Substitutions in a minibinder against a CENP-V/GFA domain-containing protein

The target is a CENP-V/GFA domain-containing protein from Dothideomycetes.

Target sequence: MATNKTSQRYQASCHCQLIRYTVTLSPPLHDPESWVVECNCSICARNGYLNVYVQNECIQFDNVDLNSNLVEKYRFGKERVQHYFCSRCGSSLMAESIEPGFYEGVKALNVRMFQGVDVRTLQRREVDGRSL

Starting binder: HHHHHHHHGPSEEEEEEEEEIEERAEKMDEVFRIFQKMMQEDPDGGDPEEVLRIAKAYGLTEQEIMMVMFVMMQILQDADDSD

All structures and binding changes described here are computed predictions, not laboratory measurements.

1. The first mutant, E17Y, replaces a glutamate in binder helix 1 that rests against target P32. The substitution is predicted to be tolerated, without benefit. Tyrosine meets the same proline, and the starting binder remains the reference, the best design so far, on which each mutant is built and judged.

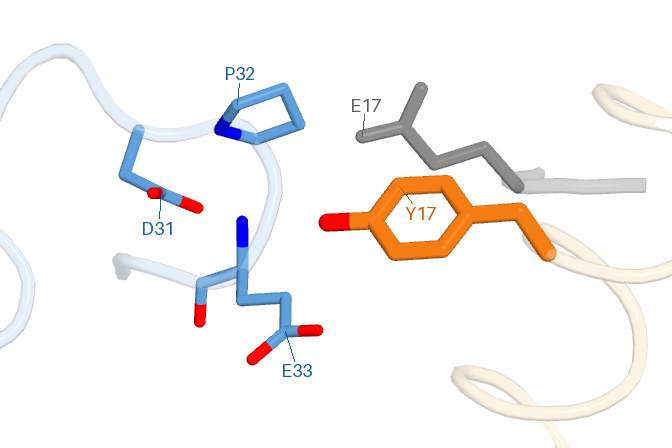
E17Y beside target D31, P32 and E33, with the old side chain gray, the new one orange and target residues blue. Only one of the repeated predictions is pictured each time, with dashes for its possible hydrogen bonds; the text follows the consensus of the predictions, so the two can differ.

2. Q77D alters a helix 3 glutamine that touches target F76 and V81 and hydrogen-bonds to H83. The modelled interaction gets stronger, and this mutant becomes the reference. Aspartate hydrogen-bonds to the target backbone at K78, E79, R80 and V81, while binder E62 gains a bond to target Y103. The short carboxylate probably suits this loop because it can accept bonds from several backbone amides at once.

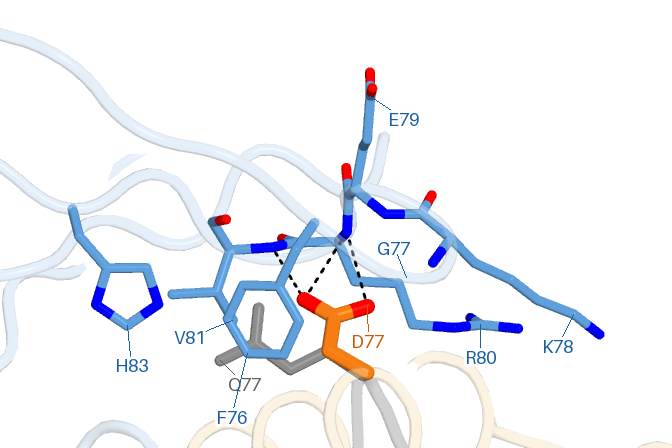
Q77D with target F76 to V81 and H83.

3. D77Y exchanges that loop-binding aspartate for tyrosine and is computed to be unfavorable. Tyrosine lies against target K78, R80 and F102, but its only hydrogen bond joins its own backbone to that of K78. Aromatic packing apparently cannot replace the carboxylate's network.

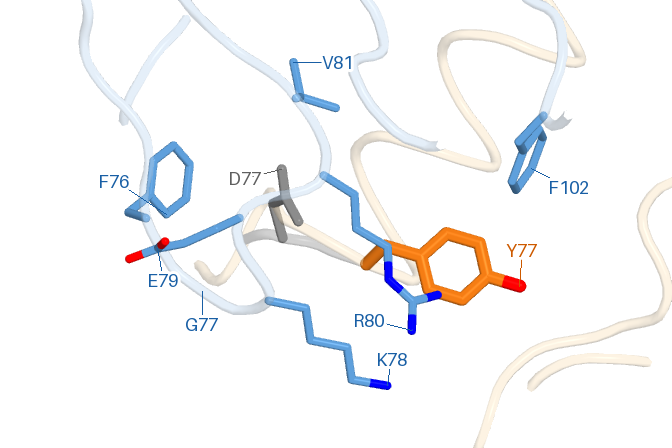
D77Y with target F76 to V81 and F102.

4. F32Y/M67E changes a helix 1 phenylalanine with no persistent target contact and a helix 3 methionine lying against target W35, V37 and Y53. The pair is predicted to be advantageous and is carried forward. Binder Y32 reaches target R125 and V127, while E67 retains V37 and Y53 and forms a salt bridge with R125, which loses its bridge to binder D29. Engaging this arginine from two helices may explain the gain, although neither substitution is tested alone.

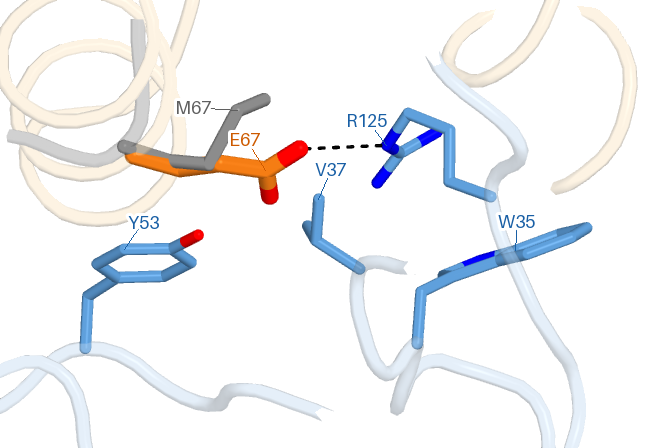
M67E among target W35, V37, Y53 and R125.

5. Q63L/D77I replaces two helix 3 residues that hydrogen-bond to the target backbone, at Y53 and from K78 to V81 respectively. The modelled interaction gets much weaker. L63 only grazes the target, and I77 touches target F76, R80 and V81 without bonding to them. Both hydrocarbon side chains probably leave backbone polar groups unsatisfied.

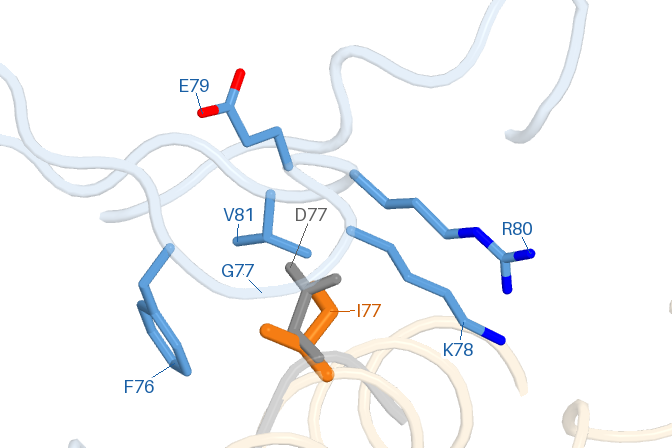
D77I beside target F76 to V81.

6. I75M/D83F alters a helix 3 isoleucine touching target C39 and G129, and the binder's last residue, which has no regular partner. Predicted binding is essentially unchanged, so the reference stands. M75 keeps the contact with target G129 and F83 merely brushes S42, suggesting that neither buries much new surface.

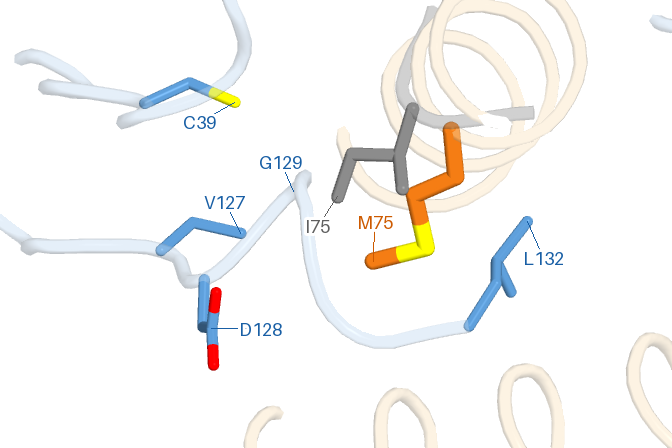
I75M near target C39, V127, G129 and L132.

7. Y32K/E62W/M73S changes the tyrosine on target R125 and V127, a helix 3 glutamate grazing Y103, and a helix 3 methionine against R80, E99 and F102. The combination is predicted to be severely damaging. K32 scarcely reaches target V127, S73 retains only R80, and W62 meets M1 and Q55. Lost packing at binder positions 32 and 73 is a plausible cause, but the effects cannot be separated.

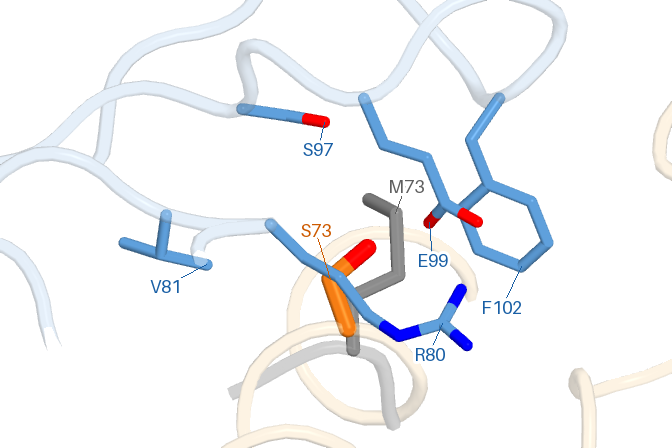
M73S with target R80, E99 and F102.

8. M28E/F70N/D81H replaces a helix 1 methionine on target R125 and two helix 3 residues: a phenylalanine enclosed by target Y53, V81, A95 to S97 and V106 to A108, and an aspartate on F76 and G77. The result is computed to be unfavorable. E28 shifts to target W35, H81 stays on F76, and N70 keeps only Y53. The likeliest cost is that a small polar amide cannot fill the largely hydrophobic pocket.

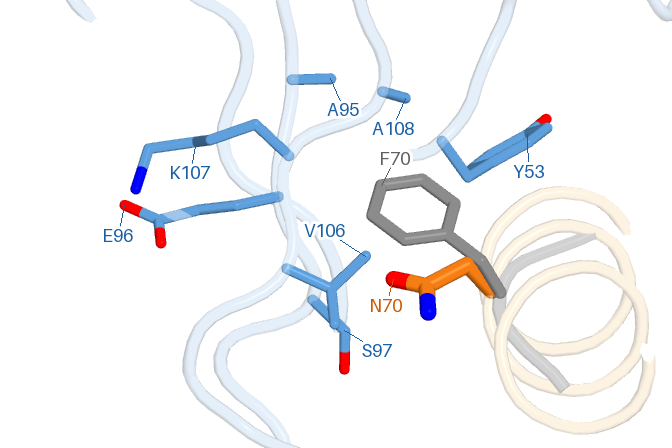
F70N among target Y53, A95 to S97 and V106 to A108.

9. P48I/I65F/E67D alters a helix 2 proline on target F102, a helix 3 isoleucine on Y103, and the glutamate paired with R125. Modelled binding weakens sharply. F65 still meets target Y103, but I48 has no lasting contact and D67 loses V37 and the salt bridge. Aspartate may be too short to reach the arginine, though the other substitutions could also contribute.

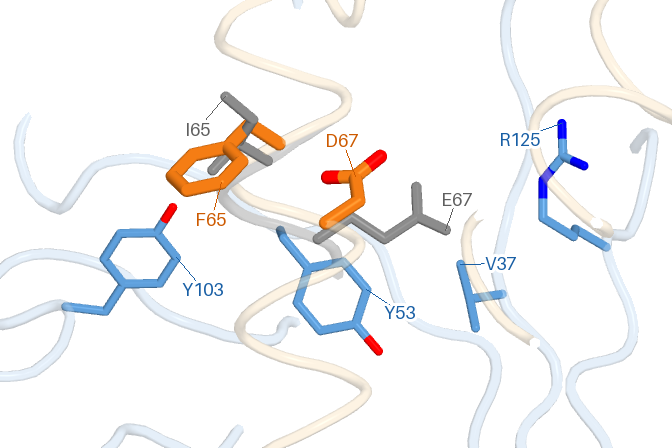
E67D and I65F with target V37, Y53, Y103 and R125.

10. I65V/L76F/D78L changes helix 3 residues that contact target Y103, R80, and C41 and S42, respectively. The mutant is predicted to be damaging. V65 retains target Y103, F76 only skims K78 and R80, and L78 rests on target C41 and F76. Leucine cannot reproduce the aspartate's hydrogen bonds to the side chain and backbone of target S42, which probably accounts for part of the loss.

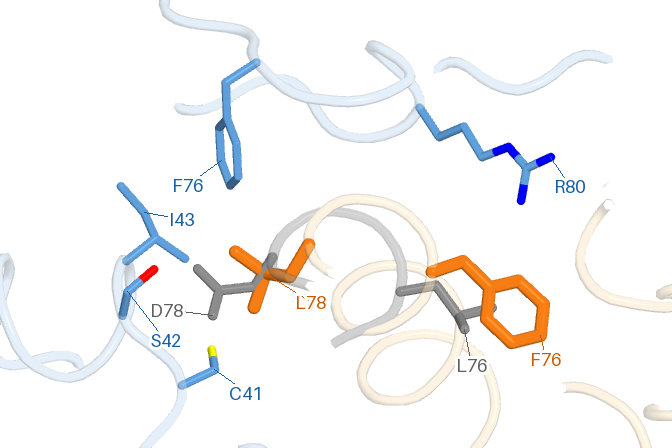
D78L and L76F near target C41, S42, I43, F76 and R80.

11. E62P/I75V replaces the glutamate grazing target Y103 and the isoleucine on C39 and G129. The modelled interaction gets weaker. P62 has no consistent partner, and V75 touches target G129 and L132 but no longer C39. Reduced packing or a disturbance of helix 3 by proline could be responsible.

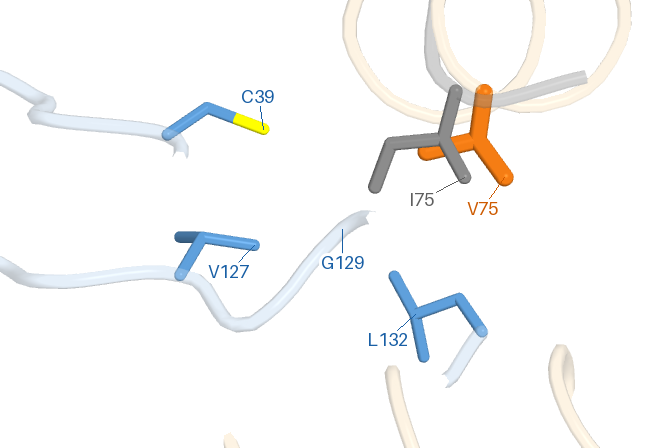
I75V with target C39, V127, G129 and L132.

12. E17R reverses the charge of a helix 1 glutamate that, in the current reference, sits near the similarly charged target E33. The substitution is computed to be neutral and is not retained. Arginine forms salt bridges with target D31 and E33, but these may be too exposed to water to add much.

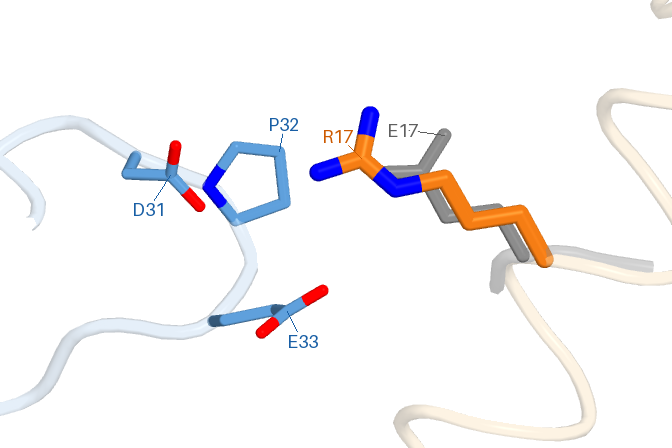
E17R beside target D31, P32 and E33.

13. E18Y/D80A/D81H changes a helix 1 glutamate lacking stable target contacts and two helix 3 aspartates: D80 touches target K78 and pairs with R80, while D81 touches F76 and G77. The mutant is computed to be favorable and becomes the reference. Y18 remains unengaged, A80 lies against target G77 and K78, and H81 against F76. These contacts do not explain the gain, which comes despite a lost salt bridge.

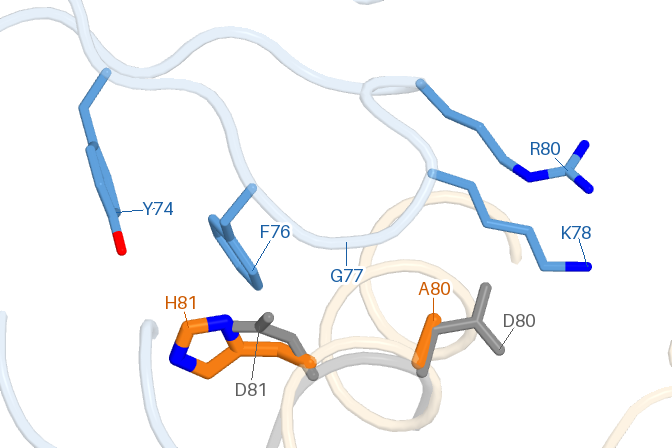
D80A and D81H with target F76, G77, K78 and R80.

14. M66F/D78G replaces a helix 3 methionine among target Y53, V54, Y103 and V106, and the aspartate bonded to S42 and I43. Together they are predicted to be damaging. F66 trades target V54 for Q55, and G78 loses the hydrogen bonds. As with D78L, those missing bonds are a likely cost, and glycine may also loosen the helix.

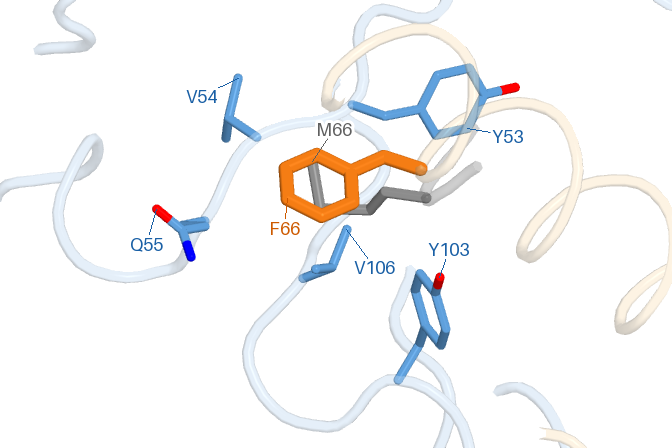
M66F among target Y53, V54, Q55, Y103 and V106.

15. D29N/E64P/D77R alters a helix 1 aspartate brushing target R125, a helix 3 glutamate with no regular partner, and the aspartate holding target K78 to V81. The outcome is computed to be strongly unfavorable. The binder cannot be placed reliably, so its contacts are unknown. Arginine plausibly suits the loop's amides and basic residues poorly, and proline may distort the helix.

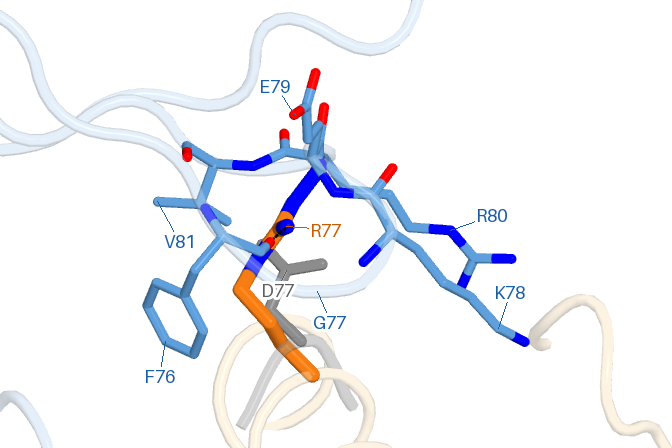
D77R with target F76 to V81.

16. E67R/Q74D/L76Y changes three helix 3 residues: the glutamate paired with target R125, a glutamine against C41, I43 and C44, and the leucine on R80. The modelled interaction becomes far weaker. R67 keeps target V37 and Y53 but loses the salt bridge, D74 touches V81 instead of its former partners, and Y76 stays on R80. Repulsion from target R125 may contribute, and binder Y32 also loses contact with that arginine.

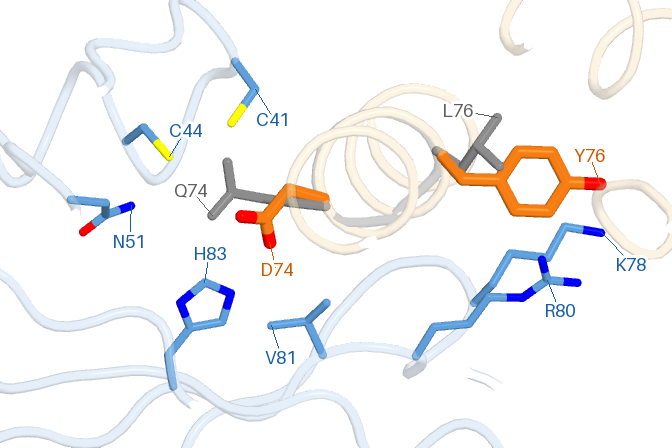
Q74D and L76Y near target C41, C44, R80 and V81.

17. H3Y/Q74L/D77S replaces an unengaged histidine near the binder's N terminus, the same glutamine, and the loop-binding aspartate. This mutant is predicted to be damaging. Y3 finds no lasting partner, L74 meets target C41, C44 and V81, and S77 bonds only to the backbone of F76. A hydroxyl seems unable to stand in for the carboxylate.

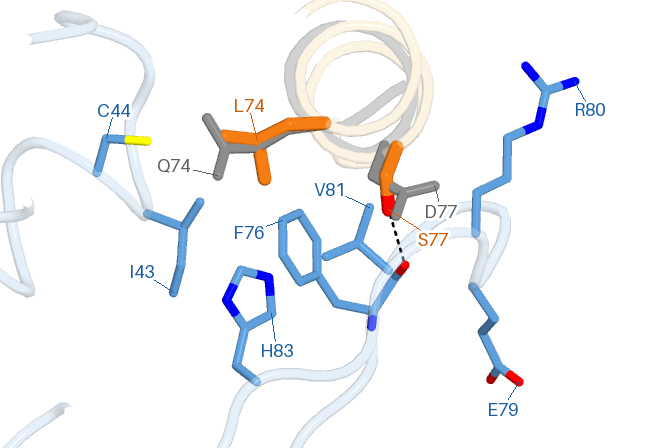
D77S and Q74L with target I43, C44, F76 and E79 to V81.

18. E62Y replaces a glutamate that hydrogen-bonds to target Y103 in the current reference. The substitution is computed to be unfavorable. Tyrosine lies against target Q55 and Y103 without that bond, and binder M66 loses its contact with Y103. The ring may both remove a useful polar interaction and disturb neighboring packing.

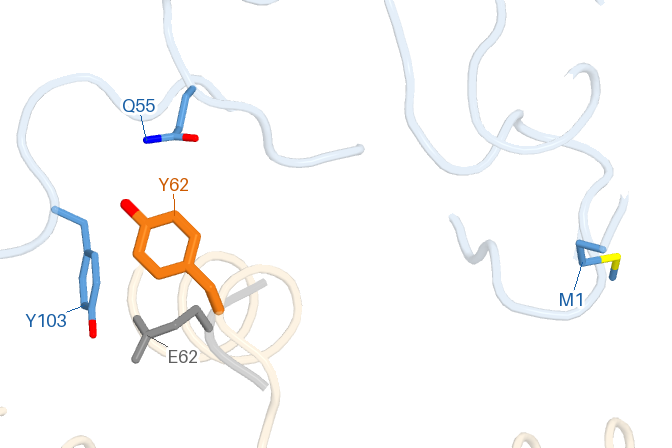
E62Y beside target M1, Q55 and Y103.

The best design overall is mutant 13, which carries E18Y/F32Y/M67E/Q77D/D80A/D81H relative to the start. Its interface is modelled with confidence, and its predicted interaction is far more favorable than that of the starting binder.

Final binder: HHHHHHHHGPSEEEEEEYEEIEERAEKMDEVYRIFQKMMQEDPDGGDPEEVLRIAKAYGLTEQEIMEVMFVMMQILDDAAHSD

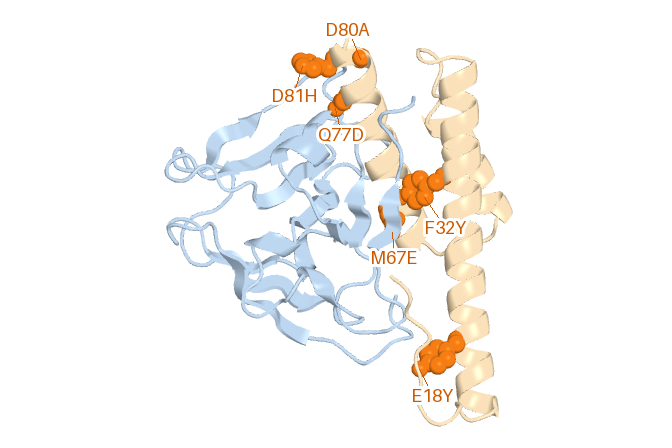
The final complex, with the target pale blue, the binder pale orange and side chains that differ from the start as orange spheres.

The predictions favor a binder whose helix 3 combines hydrophobic packing with precisely placed carboxylates. The clearest preference, supported by single substitutions, is aspartate at binder position 77, facing the target backbone from K78 to V81. Glutamate at 62, near target Y103, is likewise preferred to tyrosine. Evidence from combined substitutions supports glutamate at 67 with tyrosine at 32 around target R125, aspartate at 78 against S42, phenylalanine at 70 in the pocket beside Y53, and methionine at 73 reaching F102. Binder M66 and Q63 add packing and a backbone hydrogen bond at target Y53.

The predictions disfavor designs that replace the backbone-binding aspartates, shorten or reverse the charge of the side chain at 67, put small polar residues at 70 or 73, or introduce proline into helix 3, although most of these changes occur only alongside others. Peripheral additions, such as salt bridges from binder position 17, bring no predicted benefit.